# Designing a minibinder against a bacterial DUF1902 protein

The target is a bacterial DUF1902 domain-containing protein.

Target sequence: MPNLLFVRAEWDAEAGVWVATSDDVPGLATEAETMEALSAKLDEMIPELLDANGYPDGSEVSFELLARKFSVAHRRTPA

Starting minibinder: MSKTISIEEAVERIEAVIEDSGEDVVEIREDENGILRVKPLGGPPFIFGFSAKDDRPSPKLLRKVLKNLRKALSR

A model of the two together, with the target as the first chain:
Amino acid sequence: MPNLLFVRAEWDAEAGVWVATSDDVPGLATEAETMEALSAKLDEMIPELLDANGYPDGSEVSFELLARKFSVAHRRTPA
Amino acid sequence: MSKTISIEEAVERIEAVIEDSGEDVVEIREDENGILRVKPLGGPPFIFGFSAKDDRPSPKLLRKVLKNLRKALSR
Repeated sequence: MPNLLFVRAEWDAEAGVWVATSDDVPGLATEAETMEALSAKLDEMIPELLDANGYPDGSEVSFELLARKFSVAHRRTPA
Repeated sequence: MSKTISIEEAVERIEAVIEDSGEDVVEIREDENGILRVKPLGGPPFIFGFSAKDDRPSPKLLRKVLKNLRKALSR
């Protein structure tokens, strides 16, 4: 049983949300407008999904939320 | 253009994937926290939990849900 679970968040600019999934928590998929709201959802969903899918009960579950967002920043060229 | 769909449309797409796999859907319901739970009939218990902003899942979220579901049902 892994001691640390990894959750990846990807920014969906079209929808304006972070979309979270995990290879360590099968069936997990959620979204939220902010990383704070996303983390709050994950705090609730991860234990419920692990319990529902038969993972051992009675342990704390640690997870790391890793986010990626590609952006382009434009510098102003001095005239 | 709107890039979200209704939760009802999302449920229809989820049901279609399960039916296409040859399984019957036992339960798709939203719990008190807004988490949709999906339990296909006949396999090991496997519950998907997904939650969408304002009950309108983004297309990217739906694609990831359907991908996870197909993976779970294919074995």

All structures and effects described here come from computation, and none was measured in an experiment.

## The second helix and the target's sheet

The first mutant combines Leu61Phe and Lys64Glu, and it ranks lower than the starting design, our initial reference. In the reference, binder Leu61 lies against target Val19, Ala29, Thr30 and Glu31. Lys64, a turn further along the binder's second helix, forms a salt bridge with target Glu10 and rests on Val19 and Thr21. The mutant cannot be placed reliably on the target, so explanations are inferences from the old contacts: a ring may crowd the leucine's site, and Glu64 would face a like charge.

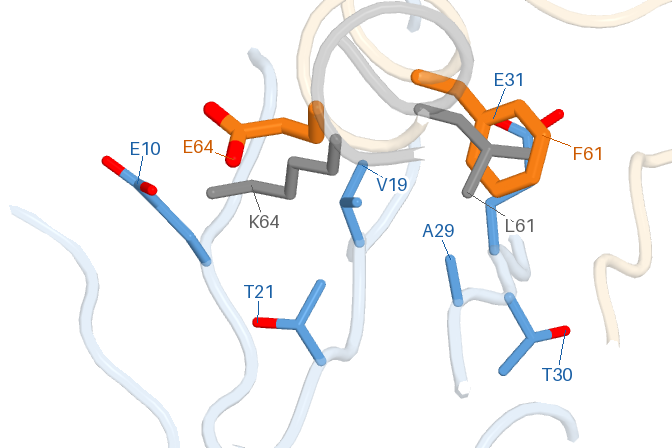
Leu61Phe and Lys64Glu near target Glu10, Val19 and Ala29, with old side chains in gray, new ones in orange and target residues in blue. Throughout, dashed lines are the polar contacts of just the one model drawn; the discussion ignores those that don't recur across predictions.

Phe46Leu, Phe50Asn and Lys60Glu together are expected to hurt, and they leave the binding geometry uncertain. In the reference, the two phenylalanines cover target Pro26 and Asn53 (from position 46) and Ala29 (from 50). Binder Lys60 pairs with target Glu10 and lies against Asp12 and Val19. A glutamate is a poor match for that acidic patch, though lost aromatic packing could also contribute.

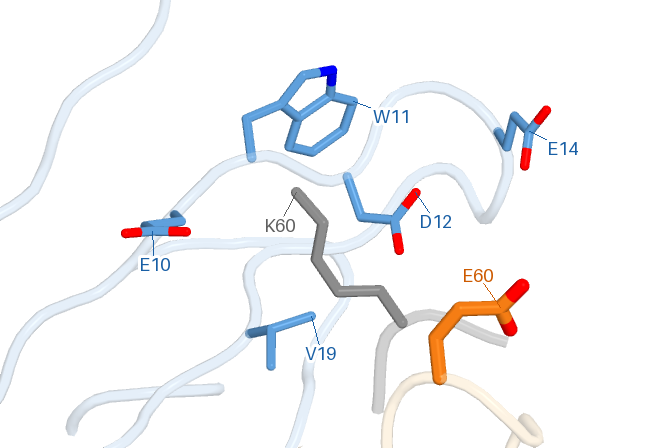
Lys60Glu beside target Glu10, Asp12 and Val19.

With Lys53Arg and Leu61Val, the design is expected to be a weaker binder, and no dependable complex emerges. Arginine retains the charge that lets binder loop residue Lys53 pair with target Glu33. Suspicion therefore leans toward valine, which is shorter than leucine and, being branched next to the backbone, less suited to a helix.

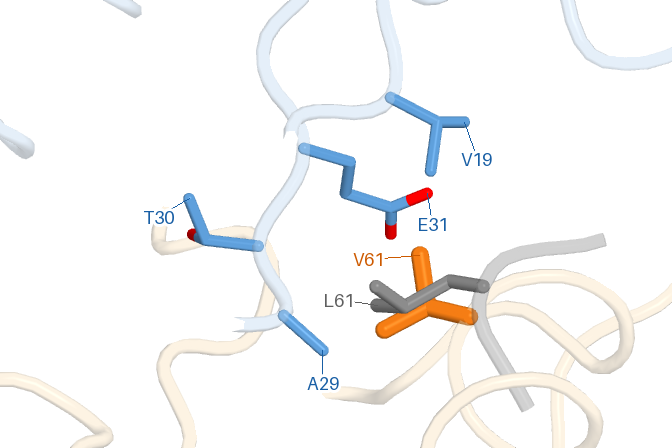
Leu61Val with target Val19, Ala29, Thr30 and Glu31.

Lys3Tyr with Leu61Asn ranks far lower, again without a trustworthy placement. Binder Lys3 only grazes target Glu14, so it has little contact to lose. The likelier cause is asparagine, which would bring a polar amide against the nonpolar side chains of target Val19 and Ala29.

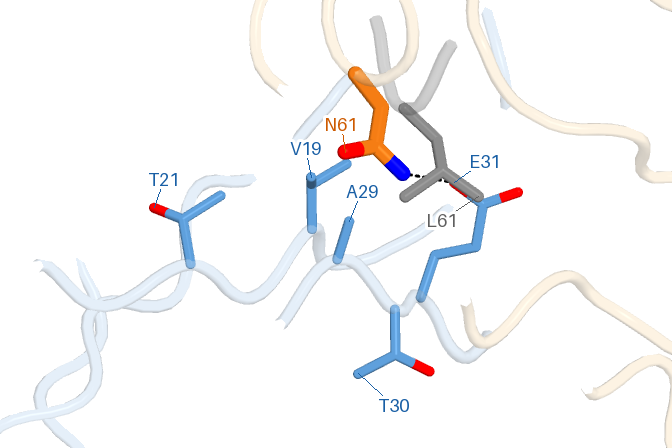
Leu61Asn near target Val19, Thr21 and Ala29.

The combination of Ile35Glu, Phe46Met and Leu61Arg is computed to be strongly unfavorable, and its position on the target is unresolved. Ile35, on the binder's second strand, normally touches target Met45. Two hydrophobic contact residues thus become charged while position 46 loses its ring. Charges are costly to remove from water, which may explain the drop, but the blame cannot be divided.

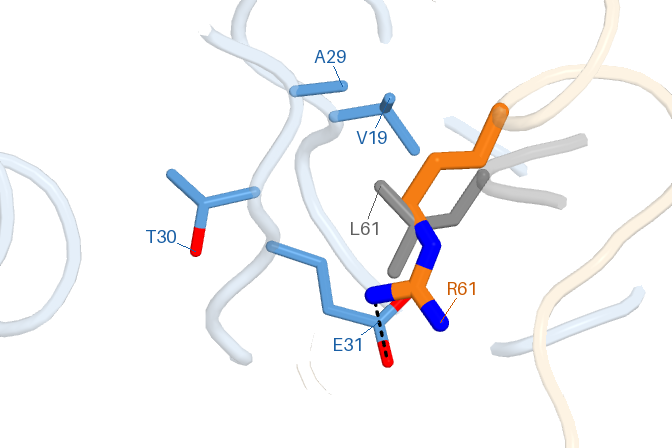
Leu61Arg against target Val19, Ala29, Thr30 and Glu31.

## The third strand and its neighbors

Ile35Val with Asn68Leu ranks about level with the reference, which is still the starting design. The shorter Val35 no longer reaches target Met45, while Leu68, in the second helix, brushes target Leu28 and Ala29.

The binder's third strand, which pairs with the target's backbone as in a β-sheet, also adjusts. Binder Gly49 loses its hydrogen bond to target Gly27 and gains one to Thr30. Binder Ile47 picks up target Leu49, while Phe48 and Phe50 lose their packing on Gly27 and Ala29. These gains and losses may roughly cancel.

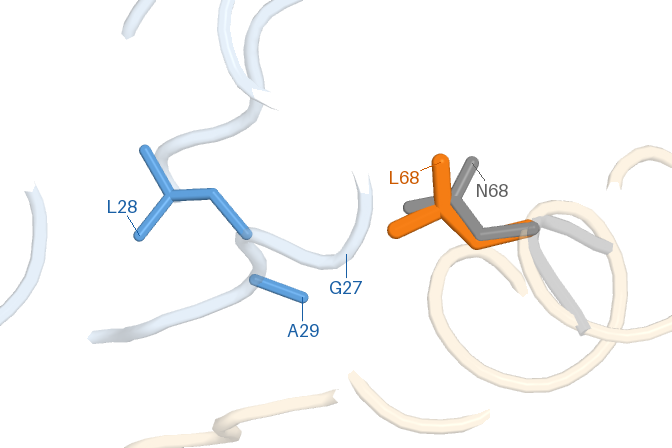
Asn68Leu next to target Gly27, Leu28 and Ala29.

Lys3Met, Asn33Phe and Ile47Leu are together computed to be neutral. Binder Ile47 touches target Ala52 and makes a backbone hydrogen bond to Asn53. Leu47 sits differently, pairing its backbone with target Gly27 and Ala29 and laying its side chain against Met45, Glu48 and Leu49 of the target's helix. Meanwhile, binder Asn33's hydrogen bond to target Glu44 disappears, and neither Phe33 nor Met3 holds a contact. The new seating at 47 brings no net gain in this company.

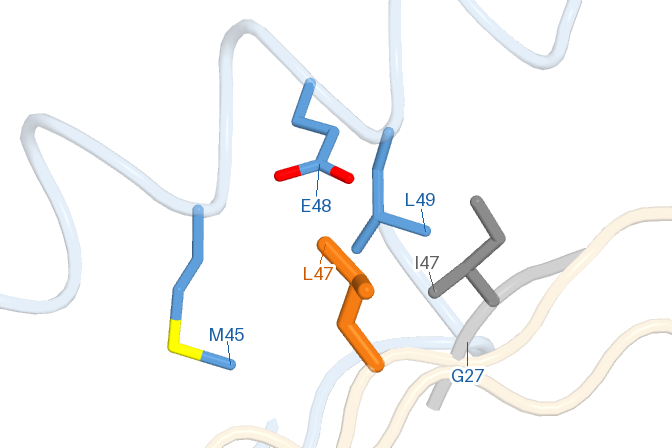
Ile47Leu near target Gly27, Met45, Glu48 and Leu49, with the old binder laid onto the new pose.

The mutant carrying Pro45Val, Ile47Leu and Phe50Trp is expected to be a stronger binder and becomes the reference. Leu47 adopts the arrangement just described. Binder Val45, in the loop before the strand, takes over the contacts with target Ala52 and Asn53 that Ile47 used to make. After the strand, Trp50 lies on target Glu31, where Phe50 lay on Ala29, and its backbone hydrogen bonds to target Lys41.

The strand has effectively slid along the target: binder Gly49 now pairs with target Ala29 and Glu31 instead of Gly27 and Ala29. Since Leu47 also appears in the preceding neutral mutant, the benefit may depend on having suitable residues at the strand's ends.

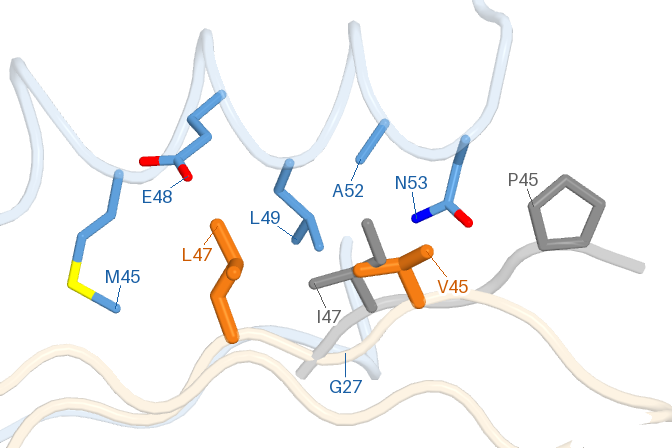
Ile47Leu and Pro45Val by target Met45, Leu49, Ala52 and Asn53, with the old binder superimposed on the new pose.

## The center and the periphery

Arg56Val plus Leu61Ala is expected to hurt severely, and no credible complex is predicted. Binder loop residue Arg56 has only a glancing contact with target Glu31, whereas trimming Leu61 to a methyl group would leave a gap over target Val19 and Ala29. Larger, smaller, polar and charged replacements at 61 have each accompanied a decline. This suggests a need for leucine's shape, although none was tested alone.

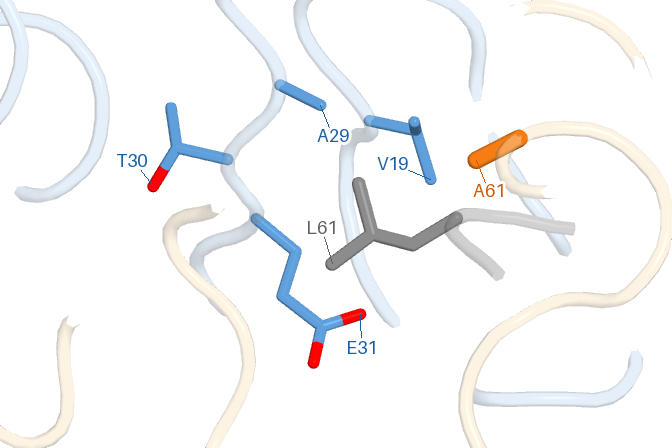
Leu61Ala facing target Val19, Ala29, Thr30 and Glu31.

Met1Ser with Val26Glu ranks higher, and both changes carry forward into a new reference. Neither the binder's N-terminus nor position 26, on its first strand, touches the target consistently before or after. The only difference at the interface is that binder Leu47 loses contact with target Met45, so the contacts do not explain the gain.

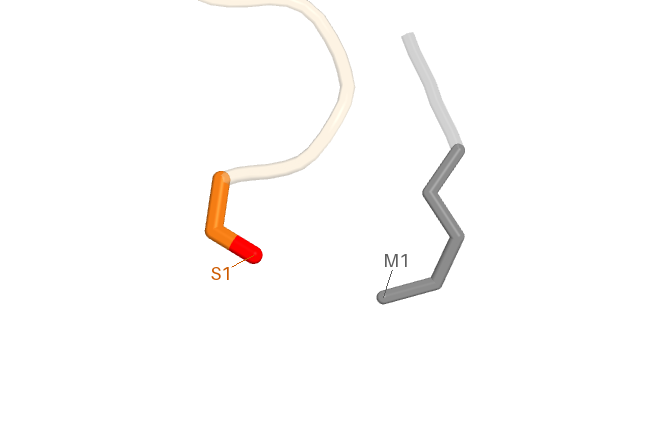
Met1Ser, with the old binder overlaid on the new pose and no target residue close enough to draw.

Val45Pro and Lys67Glu are jointly computed to be unfavorable. The restored proline still touches target Ala52, but the backbone hydrogen bond to target Asn53 is gone. Proline has no amide hydrogen and restricts the backbone, either of which could cost that bond. Position 67, in the second helix, stays clear of the target, although nearby Lys64 loses its packing on target Val19. The result fits a useful role for Val45 without isolating it.

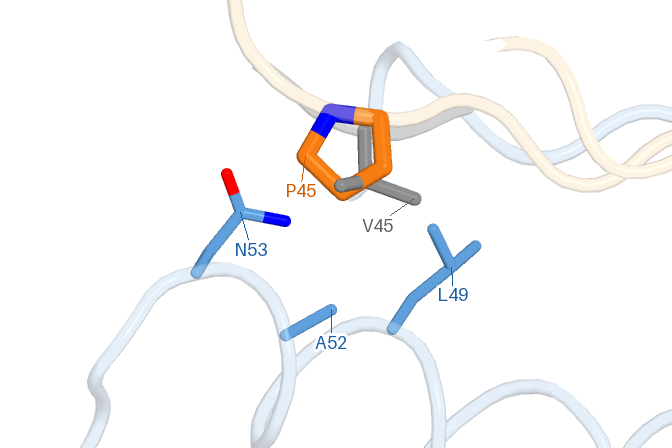
Val45Pro beside target Leu49, Ala52 and Asn53.

## The strand and the loop that follows it

Leu47Asn with Pro57Ala is expected to give a weaker binder. Asn47 preserves the backbone pairing with target Gly27 and Ala29 and still touches Leu49, but it no longer lies against Glu48. Binder loop position 57 skims target Glu31 either way, and a new hydrogen bond from binder Lys60 to the backbone of target Trp11 does not make up the difference. Backbone pairing seems insufficient without a nonpolar side chain against the target's helix.

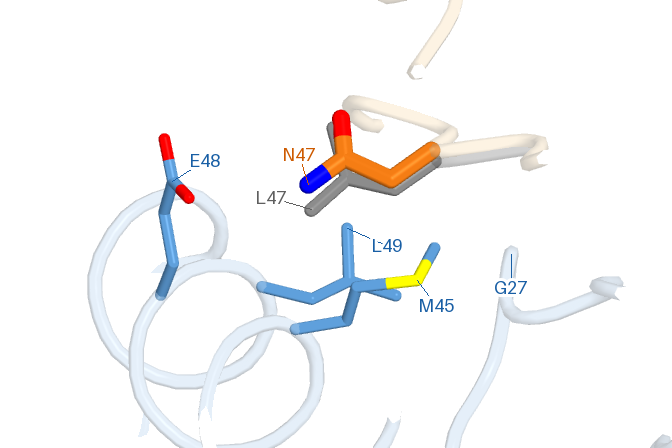
Leu47Asn among target Gly27, Met45, Glu48 and Leu49.

Arg37Trp, Phe46His and Leu47Asn also rank lower. This time Asn47 loses the backbone pairing too, retaining only target Leu49. His46 gives up the phenylalanine's contact with target Gly27, and Trp37, on the second strand, loses the arginine's faint touch on target Ala52. A salt bridge appears between binder Lys53 and target Glu33, but adjacent polar substitutions probably loosen the third strand by more than it can offset.

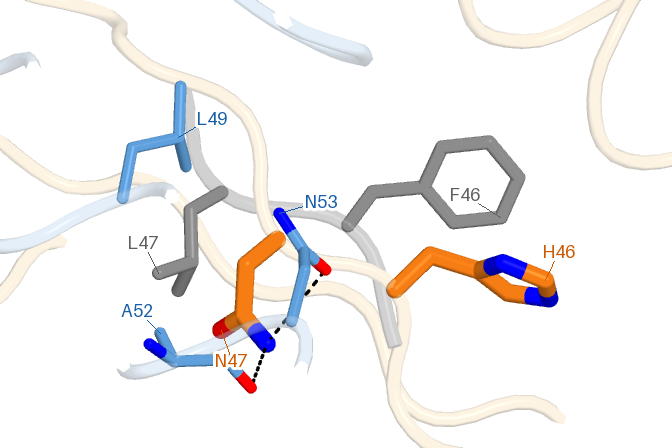
Leu47Asn and Phe46His near target Leu49, Ala52 and Asn53, with the old binder laid onto the new pose.

Pro57Met together with Asn68Ile is expected to help, and this mutant becomes the reference. Met57 remains only lightly in touch with target Glu31. Binder Asn68 gives up a hydrogen bond to the backbone of target Pro26, and Ile68 instead brushes Thr21, Gly27, Leu28 and Ala29. An unfavorable approach between binder Asp31 and target Glu48 also disappears. Extra nonpolar coverage could contribute, but the contacts are light, and the earlier mutant with Leu68 showed no gain, so the cause remains open.

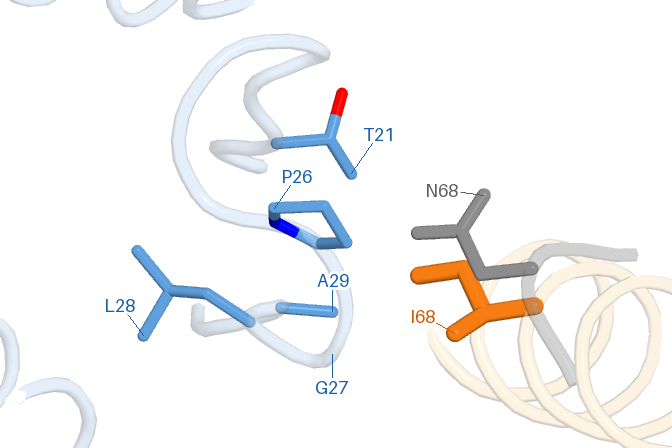
Asn68Ile over target Thr21, Pro26, Gly27, Leu28 and Ala29.

Lys3Ala and Ala52Lys leave the ranking essentially unchanged and are not kept. Binder Ala3 gains a contact with target Glu14, while binder loop position 52 makes no lasting contact as either residue. A small added contact near the terminus apparently counts for little.

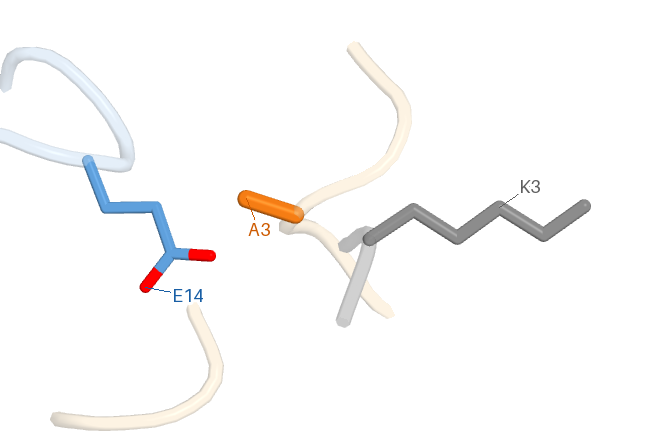
Lys3Ala next to target Glu14.

The mutant with Gly49Thr, Ser51Arg and Met57Arg is expected to be a much weaker binder. Binder Gly49 pairs with the backbones of target Ala29 and Glu31. Thr49 keeps Ala29 and contacts Thr30 with its new side chain, but loses Glu31. Arg51 loses the serine's hydrogen bond to that same glutamate, and Arg57 drifts toward target Ala15.

The disruption spreads: binder Ser58 lets go of target Glu31, and Trp50 loses its bond to target Lys41. New interactions of binder Arg56 with target Glu33, and of Ser58 with Asp12, do not compensate. Small residues at 49 and 51 probably allow the close approach this hydrogen-bond network requires.

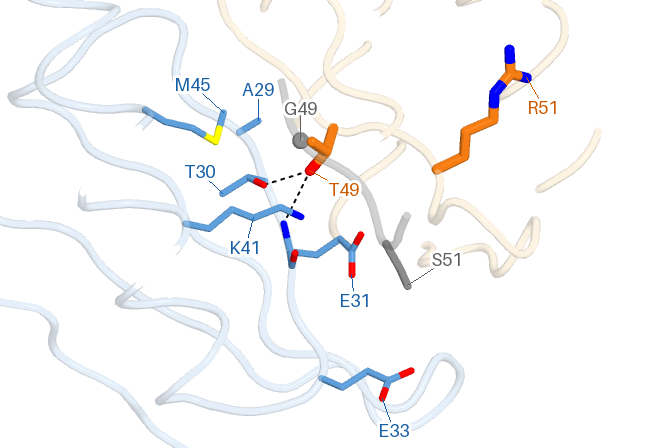
Gly49Thr and Ser51Arg near target Ala29, Thr30, Glu31 and Lys41.

## The rim of the interface

Pro44Ile, Lys60Arg and Ala72Glu are computed to make no appreciable difference, so the reference stands. Binder Arg60 keeps the lysine's packing and its salt bridge to target Glu10, and adds a bridge to Asp12. Ile44, in the loop before the third strand, settles against target Pro26, which Glu72 of the second helix just reaches. Either positive side chain seems acceptable at 60, and added contacts need not raise the ranking.

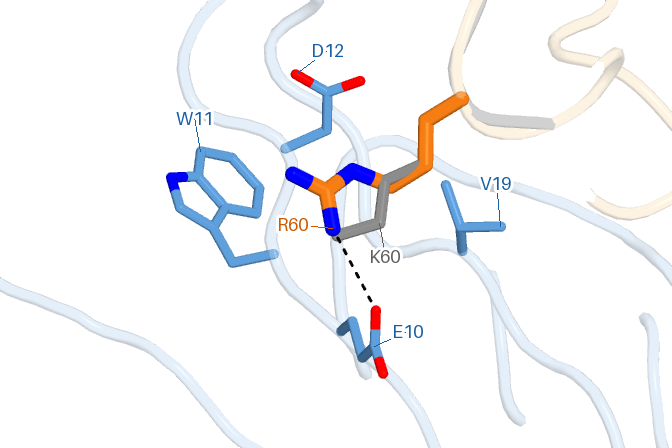
Lys60Arg with target Glu10, Asp12 and Val19.

## The interface as a whole

The best design carries Met1Ser, Val26Glu, Pro45Val, Ile47Leu, Phe50Trp, Pro57Met and Asn68Ile. It ranks far higher than the start, and its interface is predicted with confidence.

Final sequence: SSKTISIEEAVERIEAVIEDSGEDVEEIREDENGILRVKPLGGPVFLFGWSAKDDRMSPKLLRKVLKILRKALSR

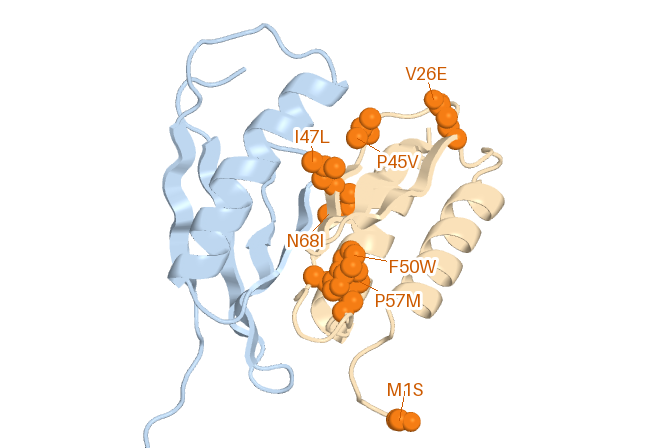
The whole final complex, with the target in pale blue, the binder in pale orange and side chains that differ from the start as orange spheres.

Because the changes came in groups, the preferences of single positions are inferences. The predictions favor a binder strand that pairs with target Gly27, Ala29 and Glu31 through Leu47 and Gly49. Leu47 also supplies nonpolar packing against the target's helix at Met45, Glu48 and Leu49. Around it, they favor valine at 45 to reach target Ala52 and Asn53, aromatic rings at 46, 48 and 50, and serines at 51 and 58 to hydrogen bond with target Glu31.

On the binder's second helix, the predictions favor leucine at 61 over target Val19 and Ala29, flanked by positive side chains at 60 and 64 facing target Glu10. Binder Arg37 and Lys53 add salt bridges to target Glu48 and Glu33 in the final model. The changes to avoid, by these predictions, are replacing Leu61, placing acids at 60 or 64, making 46 or 47 polar, returning proline to 45, and adding bulk at 49 and 51.